Designing a minibinder for a Shewanella D-Ala-D-Ala carboxypeptidase family metallohydrolase

The binder covers a largely helical surface of this Shewanella D-Ala-D-Ala carboxypeptidase family metallohydrolase, where aromatic side chains lie among charged and polar ones. It has 80 residues and meets the target with strands and loops.

Target sequence: MYVCKHFKIYELVDKKTYNDRGEKAWQLFDPRLLKLLDQLRELFDAPITVNNWFWGGQFSNRGLRTSASSYYRPYSQHSFGRAVDFDVKGLTADQSREKIIEWFNNGILEIDSITLELGVSWVHIDVRNANNLNTFYP

Starting binder: MLFKEVLEEAKKLEGAEVESYKNGMRVKRNGKEIHIAINKESDGTYDIFWHDENKKESGSKQKLTYEEAKKLALELLKKV

Computed backbone of the complex, before any changes:
């Protein structure tokens, strides 16, 4: 079980998962995703917003998704704890993705494969069982 | 709002560092840290959520009255 250095569990799960599991919800994630997210936080050196419902915000579905979410799909990488959606303070989603691609291509990210969604106003990244850098459109 | 009363109690704690949010706070004191948030639900009840950084514990309670949520928030401040 990996526990993020830079994120609390309530930033990565919805209210129901938090209520049901608390700190045990760390075990619901692929550790490759969590290690990547911590590394991205350090490299961006800026606040990253995933979920913010704990502090009264509108985001609840940017981390793990369960059947309680209207965004849930059984084979979504979010359902496997392998995906996160986020914003980087001070950057657009395009700017954030550009940096991630650069770090990946330069061998800076400590991971063999990432997948990015293009054409949306947030960053979606996942660690599906694939090779190299992959991209897709909604 | 009675949540302002919880914030004011937190600020009275000697040596406390308080970071305020619209629905909650982070309170650091005596090398301990507590995160407390209270959300109003659509049915008019309140949920309270907390994270105890010292014990690495996260908790919640649902379907509280405003006064019950306030009382629990004040009790949680005793963790620091």
């Amino acid at each position: 079980m990996y526990v993020c250095k830079h994120f609390k569990i309530y930033e990565l799960v919805d209210k129901k998962t938090y209520n049901d599991r608390g700190e045990k919800a760390w075990q619901l994630f692929d550790p490759r995703l969590l290690k990547l997210l911590d590394q991205l936080r350090e490299l961006f050196d800026a606040p990253i917003t995933v979920n913010n419902w704990f502090w009264g915000g509108q985001f609840s579905n940017r981390g793990l998704r369960t059947s309680a979410s209207s965004y849930y799909r059984p084979y979504s990488q979010h359902s496997f704890g392998r995906a996160v959606d986020f914003d980087v303070k001070g950057l657009t989603a395009d700017q954030s993705r550009e940096k991630i691609i650069e770090w990946f291509n330069n061998g800076i990210l400590e991971i063999d494969s990432i997948t990015l969604e293009l054409g949306v106003s947030w960053v979606h990244i996942d660690v599906r069982n694939a090779n190299n850098l992959n991209t897709f459109y909604p | 709002m009675l949540f302002k009363e919880v914030l004011e109690e937190a600020k009275k704690l000697e040596g406390a560092e308080v970071e305020s949010y619209k629905n909650g706070m982070r309170v650091k004191r005596n090398g301990k840290e507590i995160h407390i948030a209270i959300n109003k639900e659509s049915d008019g009840t309140y949920d309270i959520f907390w994270h105890d950084e010292n014990k690495k514990e996260s908790g919640s309670k649902q379907k509280l009255t405003y006064e019950e949520a306030k009382k629990l928030a004040l009790e949680l401040l005793k963790k620091v």

The site includes the target's aromatic Tyr10, Tyr18, Trp53, Phe54 and Trp55, along with Lys8, Lys15, Asn19 and Glu23. All structures and binding changes here are computed by a model, not measured. Each design makes replacements in the binder and is compared with the working design, the best so far, which is initially the starting binder.

1. N23K, K32F and H35D together are predicted to diminish binding greatly. Originally, loop residue Asn23 hydrogen-bonds to the target's Phe54 backbone, Lys32 makes no lasting contact, and His35 in strand 3 lies against the target's Lys8, Phe54 and Trp55 while hydrogen-bonding to Tyr10. The variant has no reliable pose, and no single replacement can be blamed.

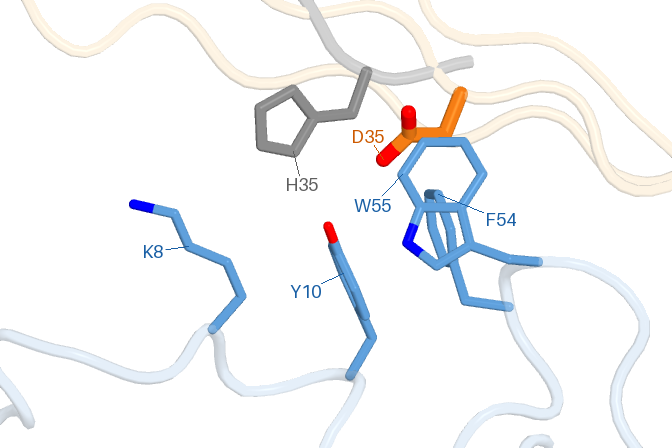
H35D overlaid on the earlier pose near target Lys8, Tyr10, Phe54 and Trp55, with the old side chain gray, the new one orange and target residues blue. Dashes in these pictures mark polar contacts in a single prediction; only those that persist from model to model count as bonds in the text.

2. Q62V leaves predicted binding about the same. The loop glutamine hydrogen-bonds to the target's Asn19, which valine only grazes. That bond appears dispensable, though the working design keeps Gln62.

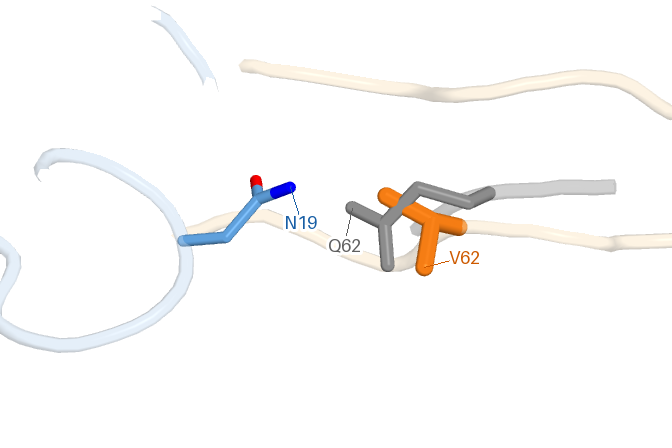
Q62V beside target Asn19.

3. With N39D, the modelled interface deteriorates sharply. Asn39 in strand 3 only brushes the target's Lys15 and Trp53, whereas aspartate forms a salt bridge with Lys15. However, the binder's His51 and Ser60 lose their packing against target Tyr10 and Tyr18, respectively, so the new charge pair may come at the expense of the wider fit.

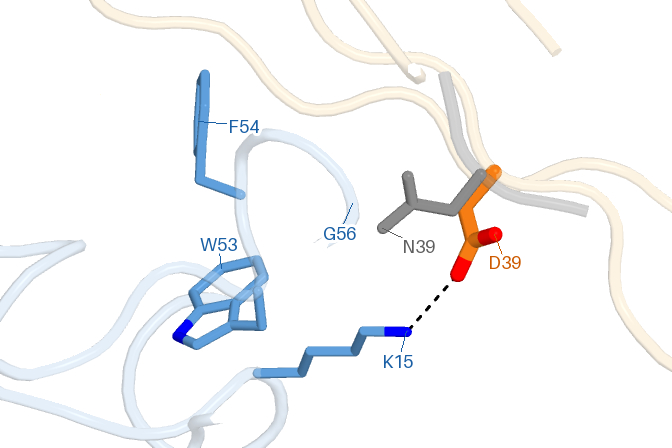
N39D with target Lys15, Trp53, Phe54 and Gly56.

4. The predicted effect of F49S is negative. Phe49 in strand 4 nestles among the target's Lys15, Tyr18, Trp53 and Phe54, and serine reaches only Tyr18 and Phe54. The binder's Asp47 gains a salt bridge to Lys15, but its Ser60 stops packing on Tyr18. A small polar group probably leaves this hydrophobic space underfilled.

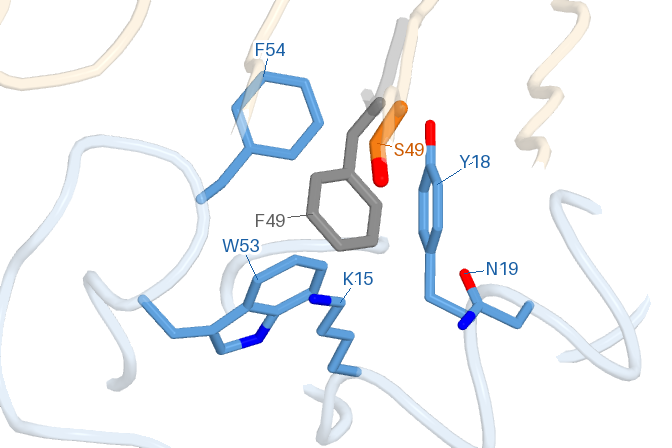
F49S among target Lys15, Tyr18, Asn19, Trp53 and Phe54.

5. A37L is predicted to diminish binding severely. The methyl group of Ala37, in strand 3, rests on the target's Phe54. With leucine the model cannot place the binder confidently, which suggests too little room for the longer side chain.

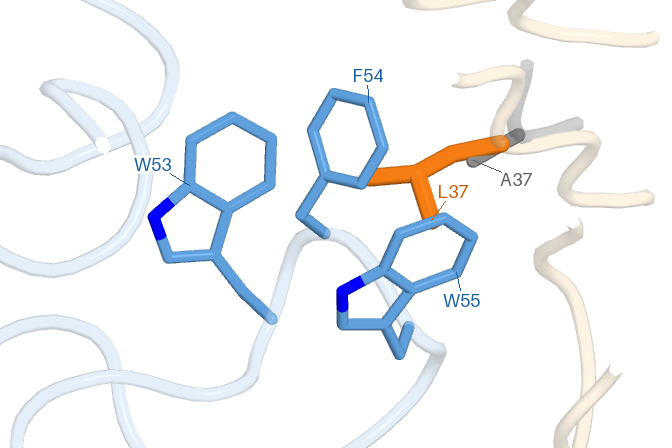
A37L overlaid on the earlier pose, with target Trp53, Phe54 and Trp55.

6. For H35Y, the predicted effect is strongly negative. Histidine fits between the target's Lys8, Tyr10, Phe54 and Trp55, while tyrosine yields no dependable pose. Although the surroundings are aromatic, a larger ring may crowd them.

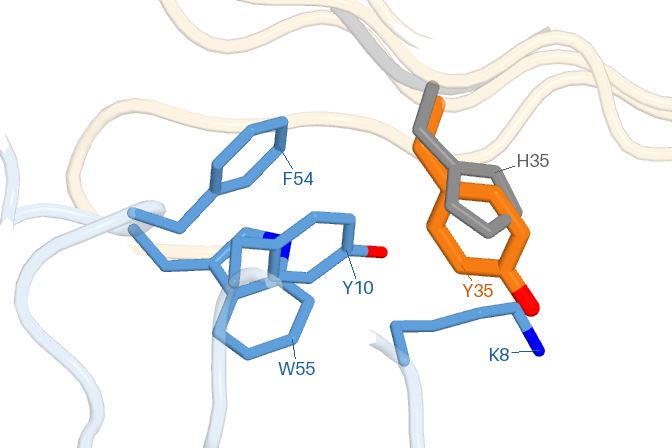
H35Y with target Lys8, Tyr10, Phe54 and Trp55.

7. The modelled interface deteriorates badly with S58I. Ser58 in strand 5 sits against the target's Tyr18, Gly22 and Glu23, and hydrogen-bonds to Glu23. Isoleucine adds bulk and removes the hydroxyl; either could explain why no convincing pose emerges.

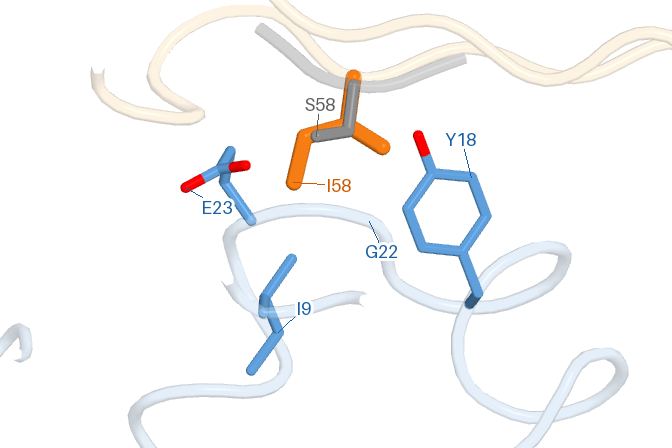
S58I overlaid on the earlier pose, with target Ile9, Tyr18, Gly22 and Glu23.

8. A37I has a large negative predicted effect. Alanine's snug contact with the target's Phe54 gives way to an uncertain pose, as with leucine. Both results point to a size limit here.

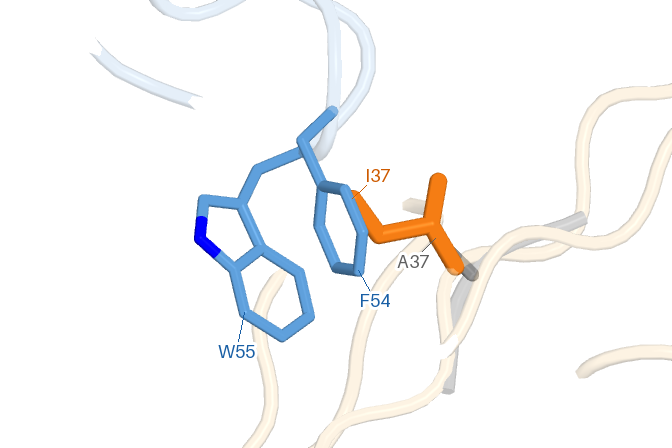
A37I overlaid on the earlier pose, near target Phe54 and Trp55.

9. H35D alone is predicted to boost binding. Aspartate retains histidine's hydrogen bond to the target's Tyr10 and its packing on Phe54 and Trp55, but no longer packs on Lys8. The binder's Arg26 gains a hydrogen bond to Tyr10 and comes close to the like-charged Lys8. A compact acid plausibly suits these positive surroundings. H35D enters the working design, and the loss in design 1 evidently depends on one or both of its companions.

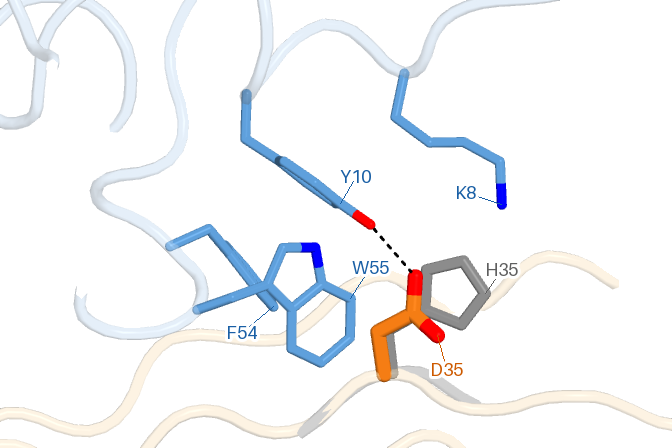
H35D with target Lys8, Tyr10, Phe54 and Trp55.

10. G24D is predicted to diminish binding drastically. Gly24 in strand 2 makes only glancing contact with the target's Trp55, and the aspartate variant cannot be placed reliably. The position may lack room for a side chain or need glycine's backbone flexibility.

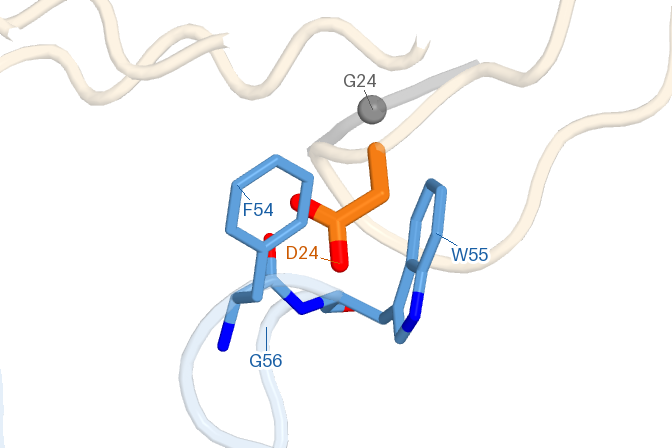
G24D overlaid on the earlier pose, with target Phe54, Trp55 and Gly56.

11. The predicted effect of N39T is neutral. Threonine, like asparagine, just skims the target's Lys15, although the binder's Lys22 and Asn23 gain backbone hydrogen bonds with target Trp55. This position seems to tolerate a small uncharged residue better than aspartate. Asn39 stays.

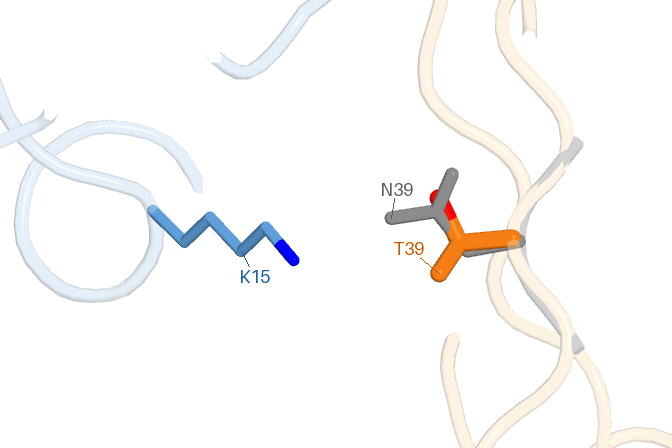
N39T beside target Lys15.

12. Under I36R, the modelled interface deteriorates greatly. Ile36 hardly touches the target's Phe54, yet arginine leaves no trustworthy pose. The contacts do not explain this; isoleucine may instead support the binder's own fold.

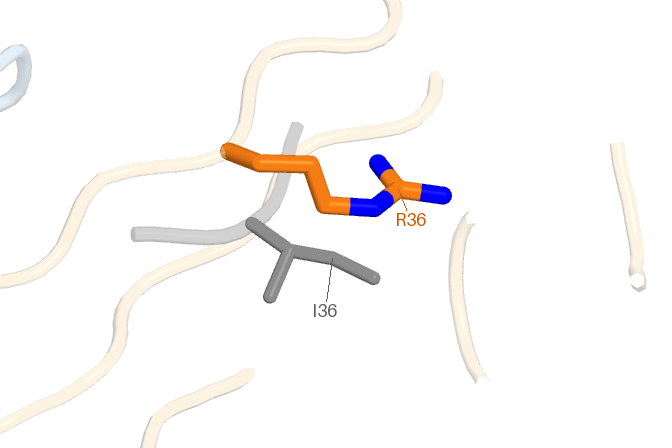
I36R, with no target residue close enough to be drawn.

13. With A37S, the modelled interface improves. Serine preserves alanine's packing on the target's Phe54 and adds a hydrogen bond to that residue's backbone, while the binder's Asn23 gains a backbone bond with target Trp55. Serine seems small enough to fit where leucine and isoleucine do not, and its hydroxyl finds a partner. A37S is carried forward.

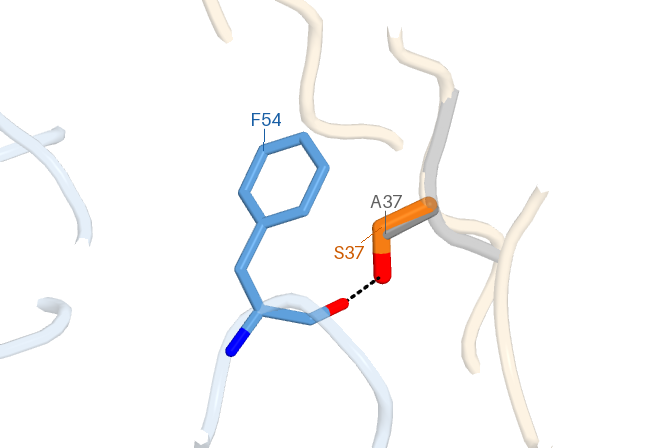
A37S beside target Phe54.

14. Combining N23K, E53D and G59K has a positive predicted effect. Lys23 keeps asparagine's backbone bond with the target's Trp55 and its packing on Gly56, and Lys59 keeps glycine's backbone bond to target Tyr18. Shortening loop residue Glu53 to aspartate breaks its salt bridge with target Lys8, which now pairs with the binder's Asp35. The binder's His51 loses its hydrogen bond to target Glu23. No replacement can be credited individually, and all three join the working design.

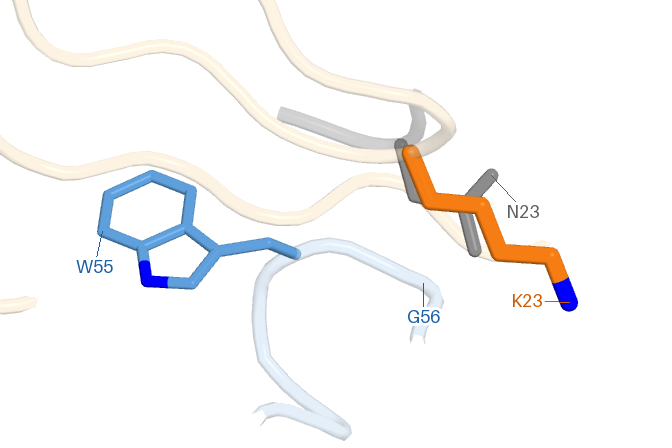
N23K with target Trp55 and Gly56.

15. The reversal D53E leaves the modelled interface about as good as before. Glutamate restores the salt bridge to the target's Lys8, which aspartate scarcely reaches, but the binder's Asp35 loses its own. The two acids look like interchangeable partners, so E53D probably does not drive the previous gain. Asp53 is retained.

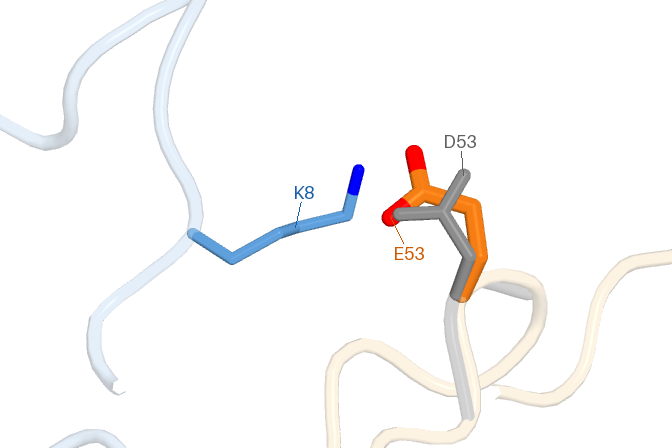
D53E beside target Lys8.

16. E57N is predicted to make little difference. Both side chains at this strand 5 position only graze the target's Glu23, so there is presumably little repulsion to relieve. The working design keeps Glu57.

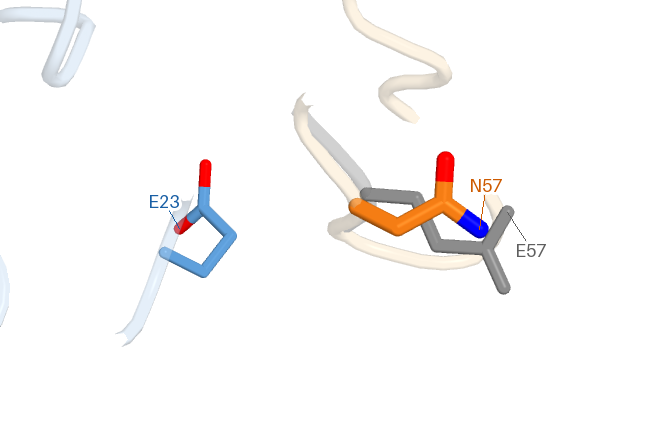
E57N beside target Glu23.

17. Together, K23E, S37A and F49L have a neutral predicted effect. Glu23 preserves lysine's contacts despite the opposite charge. Ala37 gives up the hydrogen bond to the target's Phe54, and Leu49 loses Phe54 while still packing on Lys15, Tyr18 and Trp53. Meanwhile, target Lys15 gains a hydrogen bond from the binder's Asn39 and salt bridges with its Glu41 and Asp47. Gains may offset losses, and none of the replacements is adopted.

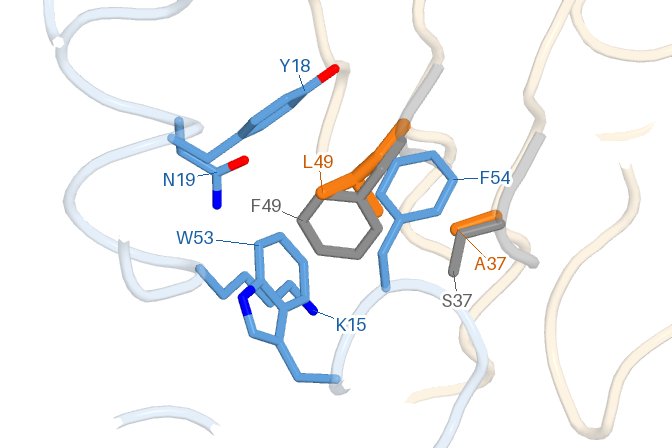
F49L and S37A with target Lys15, Tyr18, Asn19, Trp53 and Phe54.

18. K23I, I36A and K59A together are predicted to diminish binding steeply. Beforehand, Lys23 and Lys59 make backbone bonds with the target's Trp55 and Tyr18, respectively, and Ile36 lightly touches Phe54; afterwards the pose is unresolved. Losing Ile36 is a suspect, given design 12, but the effects cannot be separated.

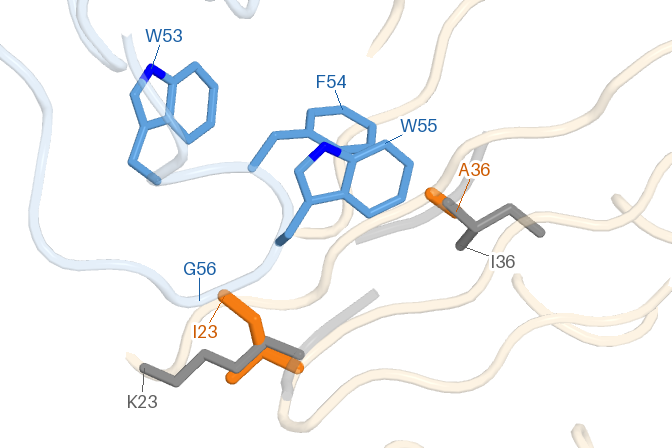
K23I and I36A overlaid on the earlier pose, with target Trp53, Phe54, Trp55 and Gly56.

Design 14 is the best overall, carrying N23K, H35D, A37S, E53D and G59K. Its modelled interface is confident, and its predicted binding is far better than the starting binder's.

Final binder: MLFKEVLEEAKKLEGAEVESYKKGMRVKRNGKEIDISINKESDGTYDIFWHDDNKKESKSKQKLTYEEAKKLALELLKKV

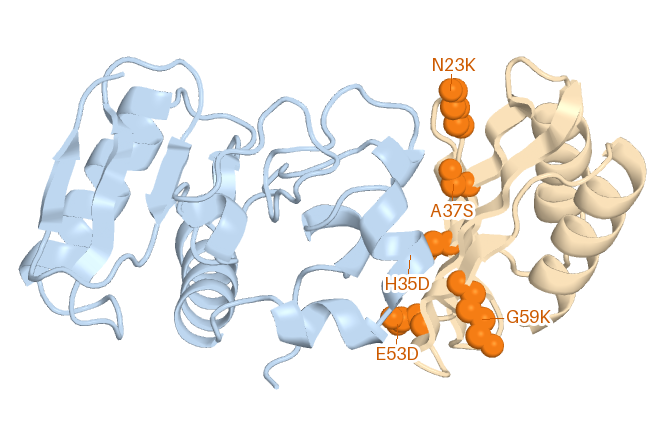
The final complex, with the target pale blue, the binder pale orange and side chains that differ from the start as orange spheres.

The predictions favor a binder that fits closely around this target's aromatic residues. Binder position 35 suits a compact acid near target Lys8 and Tyr10, and position 37 a small residue, preferably serine, against Phe54. Position 49 favors a sizeable hydrophobic side chain among target Lys15, Tyr18 and Trp53, and position 58 a serine that bonds to Glu23. Backbone hydrogen bonds from binder positions 22 and 23 to Trp55, and from 50 and 59 to Tyr18, complete the modelled core, while positions 53, 57 and 62 allow some variation.

The predictions argue against extra bulk at binder positions 35, 37 and 58, aspartate at 39, and replacing Gly24 or Ile36 despite their faint contacts. An added salt bridge is not enough in these models when packing is lost elsewhere.